Client: The site on this STAS-like domain-containing protein from Bacteroidota mixes acidic and basic side chains with aromatic and aliphatic ones, across helices and loops. How should a nanobody meet such a patchwork?

The target is: MILNISTVINQSNAISHSDGLRLYDYVITNLKGKDFILSFGGINRVSTAFLNASIGKLFVDGYFSESFIDKTSTKEIILKKIESVISNAKNPDIYNQAVNDAQQFC

The starting nanobody is: QVQLQESGGGLVQAGGSLTLSCAVSGLTFSDNDMGWFRQAPGKEREFVAAISSLLGSTYYTDSVKGRFTISRDNAKNTVFLQMNSLKPEDTAVYYCAAFVAVRNPSTLRLKYEAYWGQGTQVTVSS

Backbone model:
């Protein structure tokens, strides 16, 4: 399913940390065990505060991957901000540990 | 079925360059983070480089920063590792990896599963 972020936060500017937590809580509460893709369609602006509290936290907590973003509906400038936030959350040490730990070198 | 095939390995003198390629099939390549790992004799397989699926952000282990460049061509389903200024300590079998996010249906948490190639030998002589 496609989840429209603008619908979850009921607005087109994704700026506040608290709206980011609303998206986080919505995903954890309502989409457990479901296939979904996040869409920033209808979102005009995003802030780092919103992205860190939503996309960044979902990624760090193991609930999200960037392959679950609808790239066709999301403005390139927003994709660049998402990539920056995910890149920071990956941190080379954490990324190496997650990659090595999860993927079964035997 | 998923297949990864590395190529471009070989023998090279220290200070030389090699380009590794990895052709991927059986996946929607543009959706997957890709990476390179290496394993030297008697050592554990170690991370070398990764490139994201979203906009191609790159990640490197410290010992290769500034010398190695990972890139991808989504039209050709291929990932590359450009290795410059090679050192004898770079000698290893180099493995291509594709990282697939798989959702655990009971916890909602993602688990990354890696698909591996067979490896290609890189030998750097002094």
């Amino acid at each position: 399913m496609i989840l429209n972020i603008s619908t979850v936060i009921n607005q087109s500017n994704a700026i506040s940390h608290s709206d980011g937590l609303r998206l986080y809580d919505y995903v954890i509460t309502n989409l457990k065990g479901k296939d979904f893709i996040l869409s920033f369609g209808g979102i005009n602006r995003v802030s780092t505060a919103f992205l860190n509290a939503s996309i960044g936290k979902l990624f760090v907590d193991g609930y999200f991957s960037e392959s679950f973003i609808d790239k066709t509906s999301t403005k390139e400038i927003i994709l660049k901000k998402i990539e920056s936030v995910i890149s920071n959350a990956k941190n080379p040490d954490i990324y190496n540990q997650a990659v090595n730990d999860a993927q079964q070198f035997c | 079925q998923v297949q990864l095939q590395e190529s471009g390995g070989g023998l090279v003198q220290a200070g030389g360059s090699l380009t590794l390629s990895c052709a991927v099939s059986g996946l929607t390549f543009s959706d997957n983070d890709m990476g390179w790992f290496r394993q030297a004799p008697g050592k554990e397989r170690e991370f070398v480089a990764a490139i994201s699926s979203l906009l191609g952000s790159t990640y490197y282990t410290d010992s290769v920063k500034g010398r190695f460049t990972i890139s991808r061509d989504n039209a050709k389903n291929t990932v590359f590792l450009q290795m410059n200024s090679l050192k004898p300590e770079d000698t290893a079998v180099y493995y291509c990896a594709a990282f697939v996010a798989v959702r655990n249906p009971s916890t909602l948490r993602l688990k990354y599963e890696a698909y591996w190639g067979q490896g290609t030998q890189v030998t750097v002589s002094s």

Consultant: Position by position, numbered sequentially along each chain rather than by an antibody scheme. All structures and outcomes here are computed predictions, not measurements. Initially, the binder's CDR2 lies against the target helix carrying Glu83, while CDR3 meets the target loop around Gly62.

Client: Would A101E/T107Y be a step backward for this binder?

Consultant: Yes, predicted binding worsens. In CDR3, Ala101 only grazes target Ser65, Ser67 and Phe68, and Thr107 grazes target Lys32 and Tyr63. The variant has no reliable pose, so neither substitution can be singled out. The start remains the reference, our best design so far.

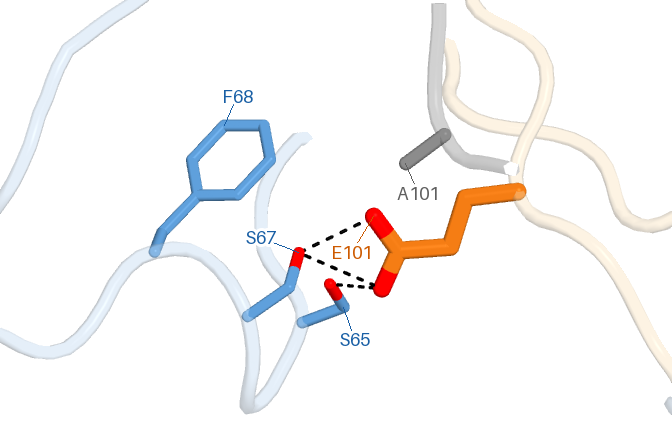
A101E beside target Ser65, Ser67 and Phe68, with the old side chain gray, the new one orange and target residues blue. Here and below, any dashes link polar atoms that lie close in one sampled model; the text counts only contacts that most of the models share.

Client: How does D31N look for binding?

Consultant: Unremarkable, with predicted binding about unchanged. This CDR1 residue skims target Ser67 either way, and the amide only brushes target Lys71. The reference stays.

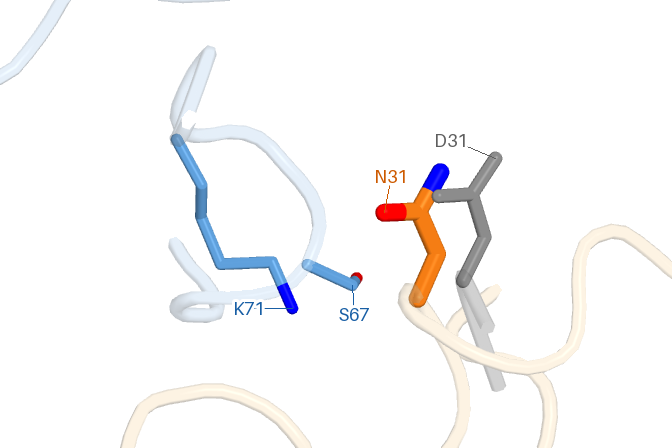
D31N beside target Ser67 and Lys71.

Client: Explain briefly how L110H changes binding.

Consultant: It leaves modelled binding as is, and isn't kept. CDR3's Leu110 lies against target Tyr63, Phe64, Ser65 and Phe68, with a backbone hydrogen bond to Gly62. Histidine keeps that bond and trades some aromatic packing for further bonds to the target backbone, which may compensate.

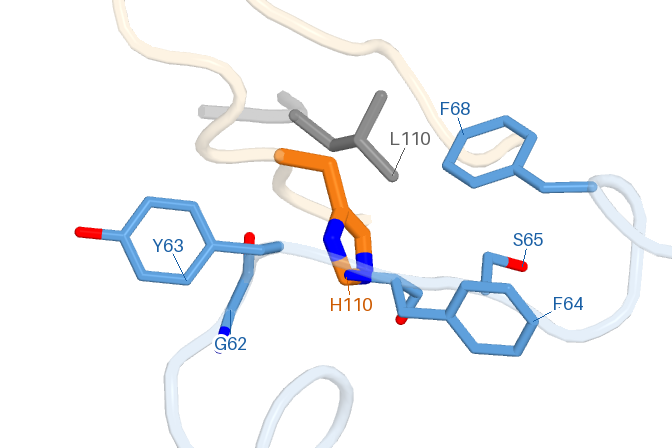
L110H beside target Gly62, Tyr63, Phe64 and Phe68.

Client: Is binding impaired by F99K?

Consultant: Not at all; it's predicted to be greatly enhanced, giving a new reference. In CDR3, Phe99 hardly reaches target Tyr95, whereas lysine rests against target Phe105, despite the like charge of target Lys90 nearby. The pose shifts: binder Asp31 gains a salt bridge to target Lys71, and binder Asp33 loses one to Lys90. The benefit may come from this reseating as a whole.

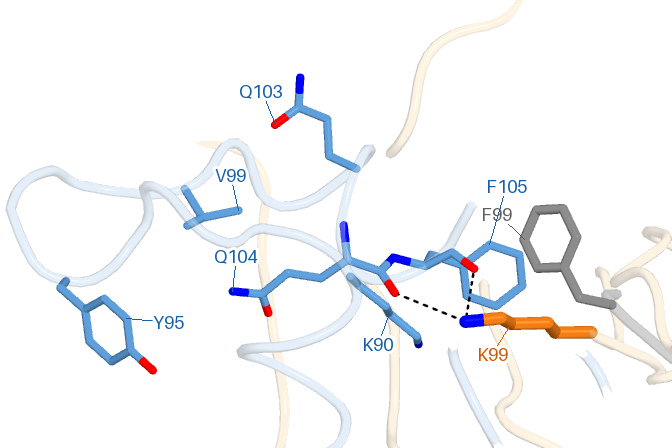
F99K beside target Lys90, Tyr95 and Phe105.

Client: Would D31N/S57T be a step backward?

Consultant: No, a predicted step forward, and both are kept. Binder Asn31 replaces the salt bridge to target Lys71 with a hydrogen bond, while CDR2's Thr57 retains serine's bond to target Glu83. Binder Leu54 and Tyr112 gain packing against target Glu66. D31N alone is neutral on the starting design, but that pose differs, so the credit remains unassigned.

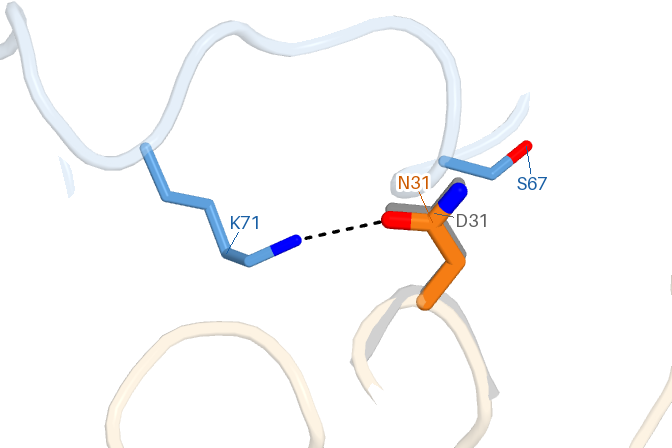
D31N beside target Ser67 and Lys71.

Client: How does R109K look?

Consultant: Unremarkable; expected binding holds, and so does the reference. CDR3's Arg109 hydrogen-bonds to the backbone of target Asp61. Lysine loses that bond but still lies against target Tyr63 and adds Gly62, suggesting the bond is dispensable.

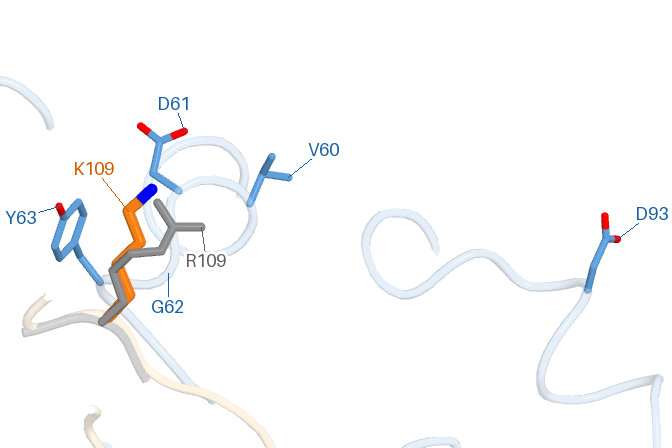
R109K beside target Asp61, Gly62 and Tyr63.

Client: What does L108W do?

Consultant: It erodes predicted binding. CDR3's Leu108 touches just target Gly33, while tryptophan also reaches Ile28, Leu31, Phe36, Tyr63 and others. Yet binder Ser52 loses its bond to target Glu83, and binder Leu54 leaves target Glu66 and Ile69. Accommodating the bulky ring may cost CDR2 its fit.

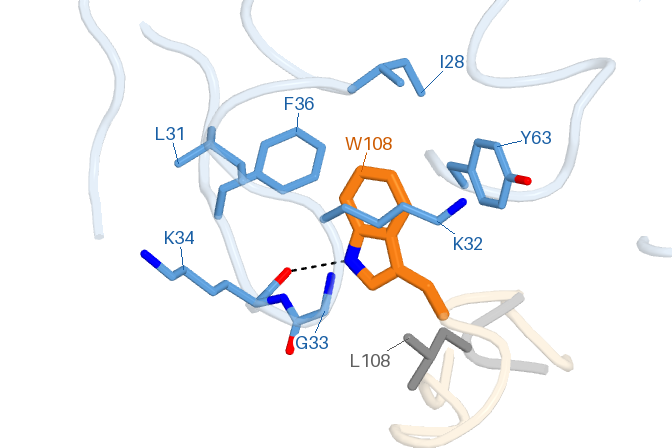
L108W beside target Ile28, Leu31, Gly33, Phe36 and Tyr63.

Client: Is binding impaired by L54K?

Consultant: Yes, severely, in the prediction. CDR2's Leu54 nestles among target Glu66, Ile69, Lys71 and Glu83. Lysine yields no dependable pose, so I can only infer that this spot prefers nonpolar packing despite its charged surroundings.

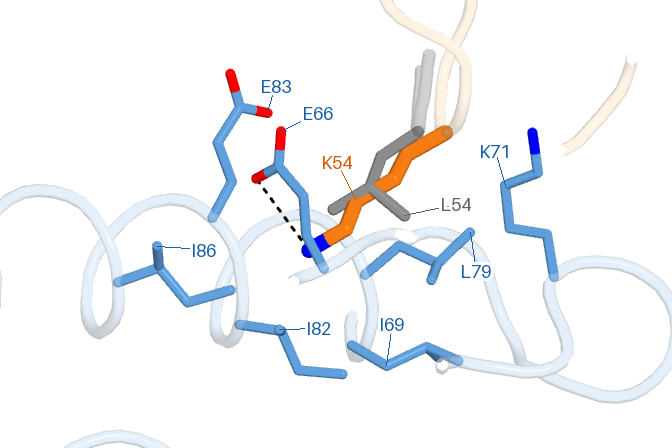
L54K beside target Glu66, Ile69, Lys71 and Glu83.

Client: Would Y112K be a step backward?

Consultant: Yes, computed binding worsens sharply. CDR3's Tyr112 lies against target Phe59 and Glu66 and hydrogen-bonds to the latter. Lysine could in principle pair with that glutamate, but it merely grazes Phe59 in a shifted pose.

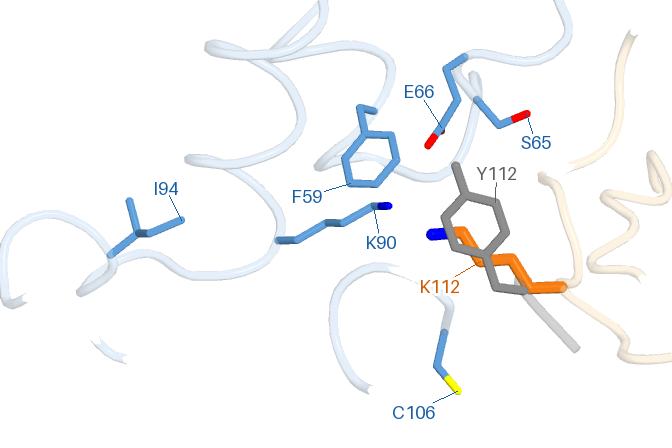
Y112K beside target Phe59 and Glu66.

Client: How does G35E/L55F look?

Consultant: Very poor; predicted binding deteriorates greatly. CDR1's Gly35 sits at the edge of target Phe105, and CDR2's Leu55 rests on target Leu79, Lys80 and Glu83. Either larger residue might crowd the interface, but without a credible pose the cause is unresolved.

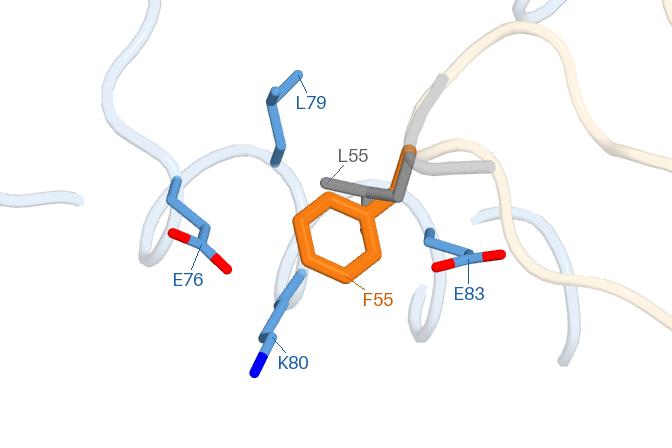
L55F beside target Leu79, Lys80 and Glu83.

Client: Explain briefly how R103E changes binding.

Consultant: It badly erodes modelled binding. CDR3's Arg103 forms a salt bridge with target Asp35, bonds to the Gly33 backbone and lies along Lys34. Glutamate keeps only a faint touch on Gly33 as the pose moves, plausibly because Asp35 repels it.

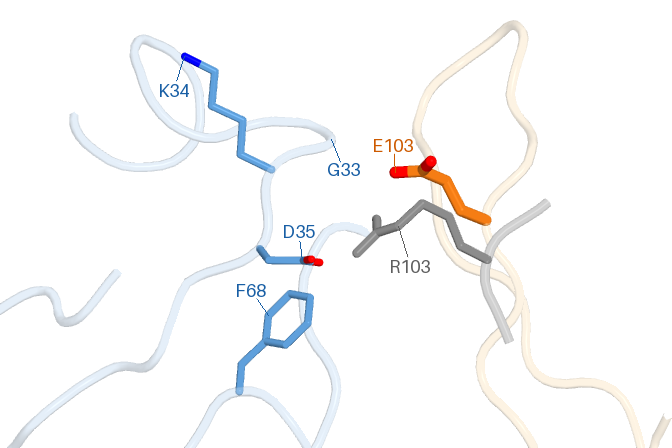
R103E beside target Gly33, Lys34 and Asp35.

Client: Is binding impaired by Y112D?

Consultant: Yes, it's predicted to be impaired. The ring's contacts with target Phe59 and Glu66 vanish, the pose shifts, and aspartate finds no steady partner. It is probably too short, and its charge is ill suited to Glu66.

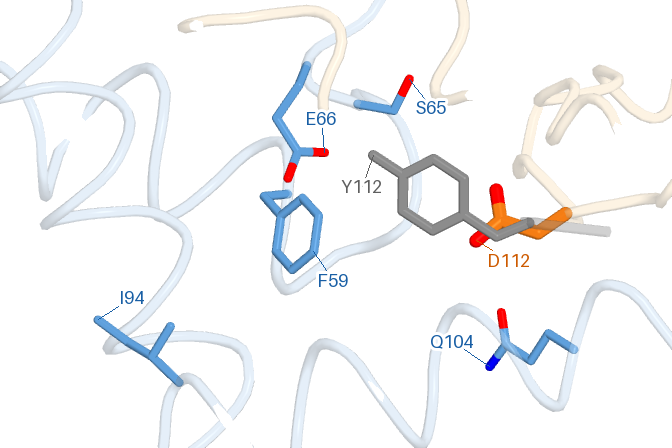
Y112D beside target Phe59 and Glu66.

Client: Would Y112R be a step backward?

Consultant: Yes, a large one for expected binding. Arginine still lies against target Phe59, but loses Glu66 as the pose changes. Length and positive charge apparently cannot replace tyrosine's ring and hydroxyl.

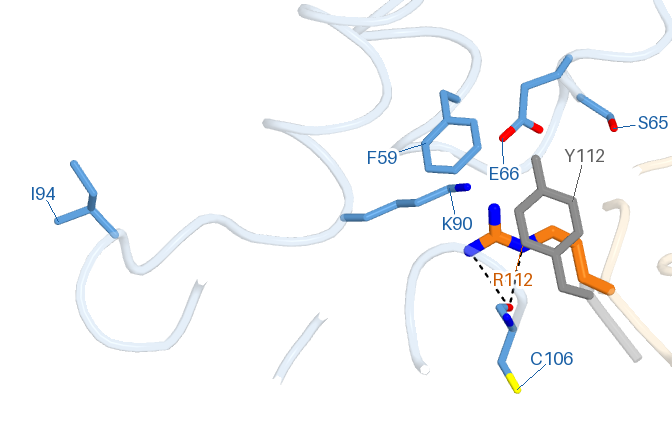
Y112R beside target Phe59 and Glu66.

Client: How does Y59M look?

Consultant: Unremarkable, with computed binding much the same, so it isn't adopted. The binder's Tyr59, in CDR2, leans on target Cys106, while methionine only skims target Gln104. This ring seems to contribute little.

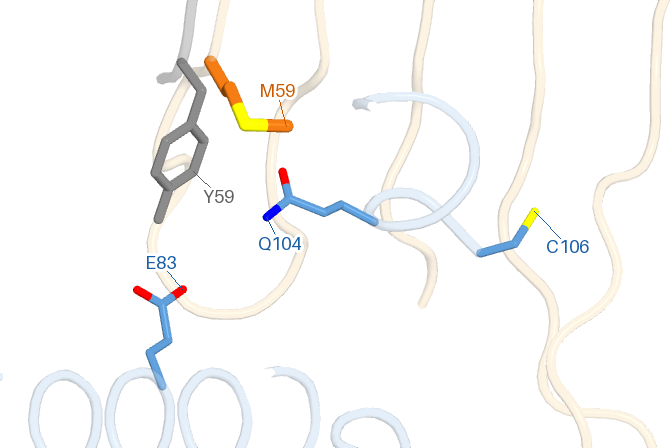
Y59M beside target Gln104 and Cys106.

Client: What does N31S do?

Consultant: It leaves predicted binding as is. Serine stays against target Ser67 but drops the hydrogen bond to target Lys71, which therefore looks optional. The reference keeps Asn31.

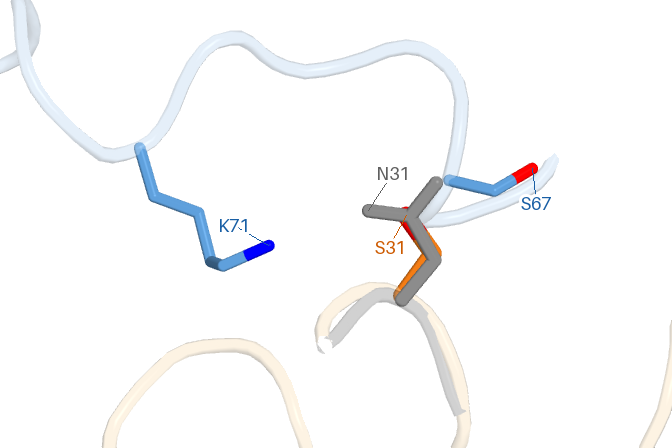
N31S beside target Ser67 and Lys71.

Client: Is binding impaired by A101N/L110H?

Consultant: Yes, heavily, as modelled. Binder Asn101, like alanine, hardly meets target Ser65. Binder His110 holds target Gly62 but gives up leucine's packing against Tyr63, Phe64 and Phe68, and the pose shifts. That loss is a plausible cause, though this step cannot separate the substitutions.

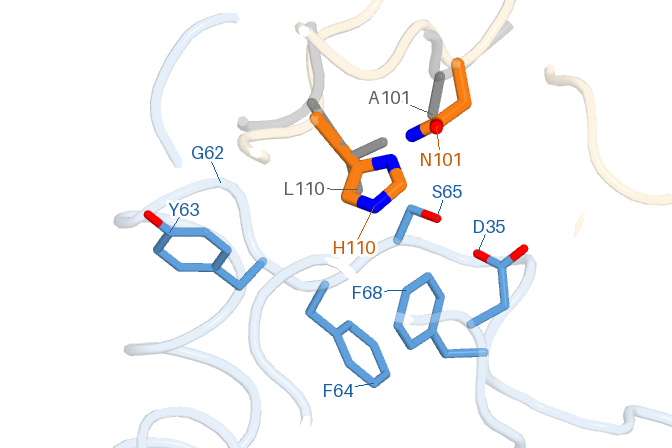
A101N/L110H beside target Gly62, Tyr63, Phe64, Ser65 and Phe68.

Client: Would R103I/Y112S be a step backward?

Consultant: Yes, predicted binding falls steeply. Isoleucine still touches target Gly33 and Lys34 but cannot supply arginine's hydrogen bond or its salt bridge to Asp35. Serine loses target Phe59 and Glu66, only brushing Cys106 in an altered pose. Either loss could matter.

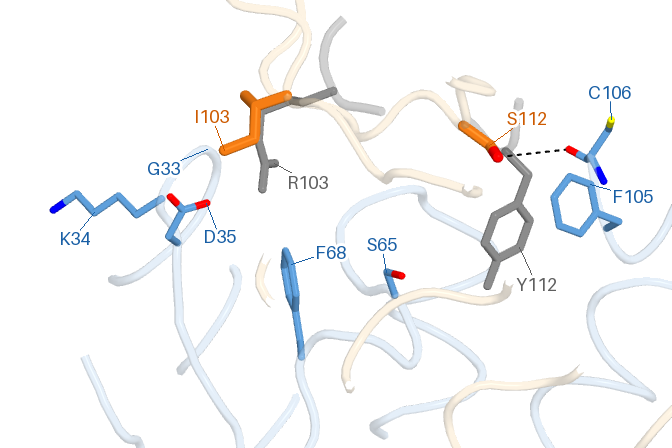
R103I/Y112S beside target Gly33, Lys34, Asp35 and Cys106.

Client: How does L110H alone look on the current reference?

Consultant: Very poor; expected binding deteriorates sharply. Histidine keeps target Gly62 and Phe68 but loses Tyr63 and Phe64, and the binder shifts. So it can do great harm without A101N. Since it is neutral on the starting design, the newer pose probably depends more on leucine's nonpolar fit.

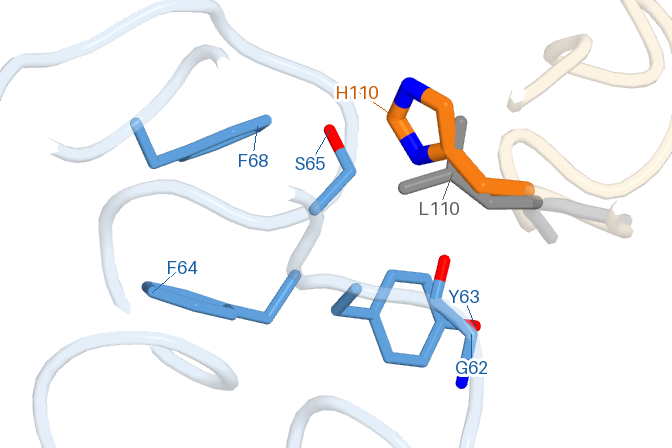
L110H beside target Gly62, Tyr63, Phe64 and Phe68.

Client: Explain briefly how L55V changes binding.

Consultant: It boosts predicted binding and is kept. Valine retains leucine's packing against target Leu79 and Lys80 while releasing Glu83. A compact side chain may sit more easily on this helix, though the contacts alone don't explain the gain.

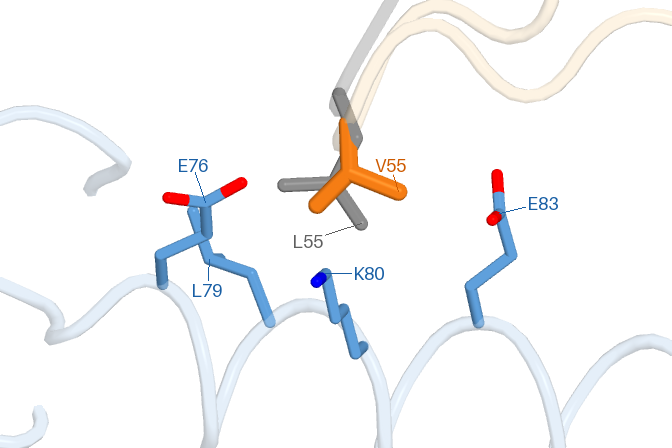
L55V beside target Leu79, Lys80 and Glu83.

Client: Which design comes out best overall?

Consultant: The one carrying D31N/L55V/S57T/F99K, with a confidently modelled interface and far better predicted binding than the start.

Its sequence is: QVQLQESGGGLVQAGGSLTLSCAVSGLTFSNNDMGWFRQAPGKEREFVAAISSLVGTTYYTDSVKGRFTISRDNAKNTVFLQMNSLKPEDTAVYYCAAKVAVRNPSTLRLKYEAYWGQGTQVTVSS

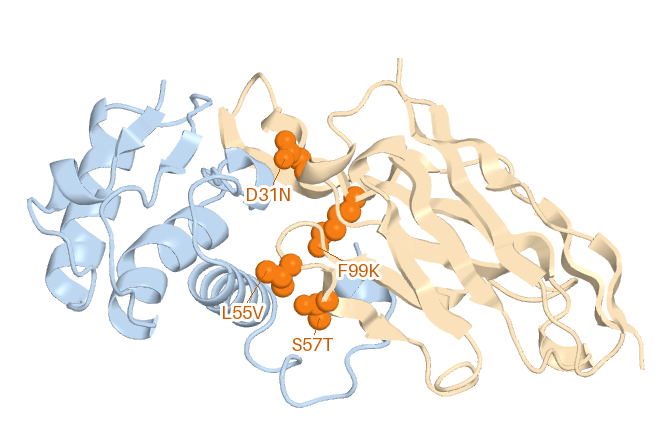
The final complex, with the target pale blue, the binder pale orange and side chains that differ from the start as orange spheres.

Client: What does this target want from a binder?

Consultant: In CDR3, the predictions favor Arg103 for target Asp35, nonpolar Leu110 for target Tyr63, Phe64 and Phe68, and Tyr112's ring and hydroxyl for target Phe59 and Glu66. They also favor binder Lys99, which joins framework Phe37 against target Phe105.

In CDR2, they favor nonpolar Leu54, compact Val55, and small hydroxyl side chains at 52 and 57 bonding to target Glu83. Binder positions 31, 59 and 109 look more tolerant.

They argue against lysine at binder position 54, charged residues at 112, charge reversal at 103, histidine at 110 in this pose, and tryptophan at 108, whose extra contacts seem to come at CDR2's expense.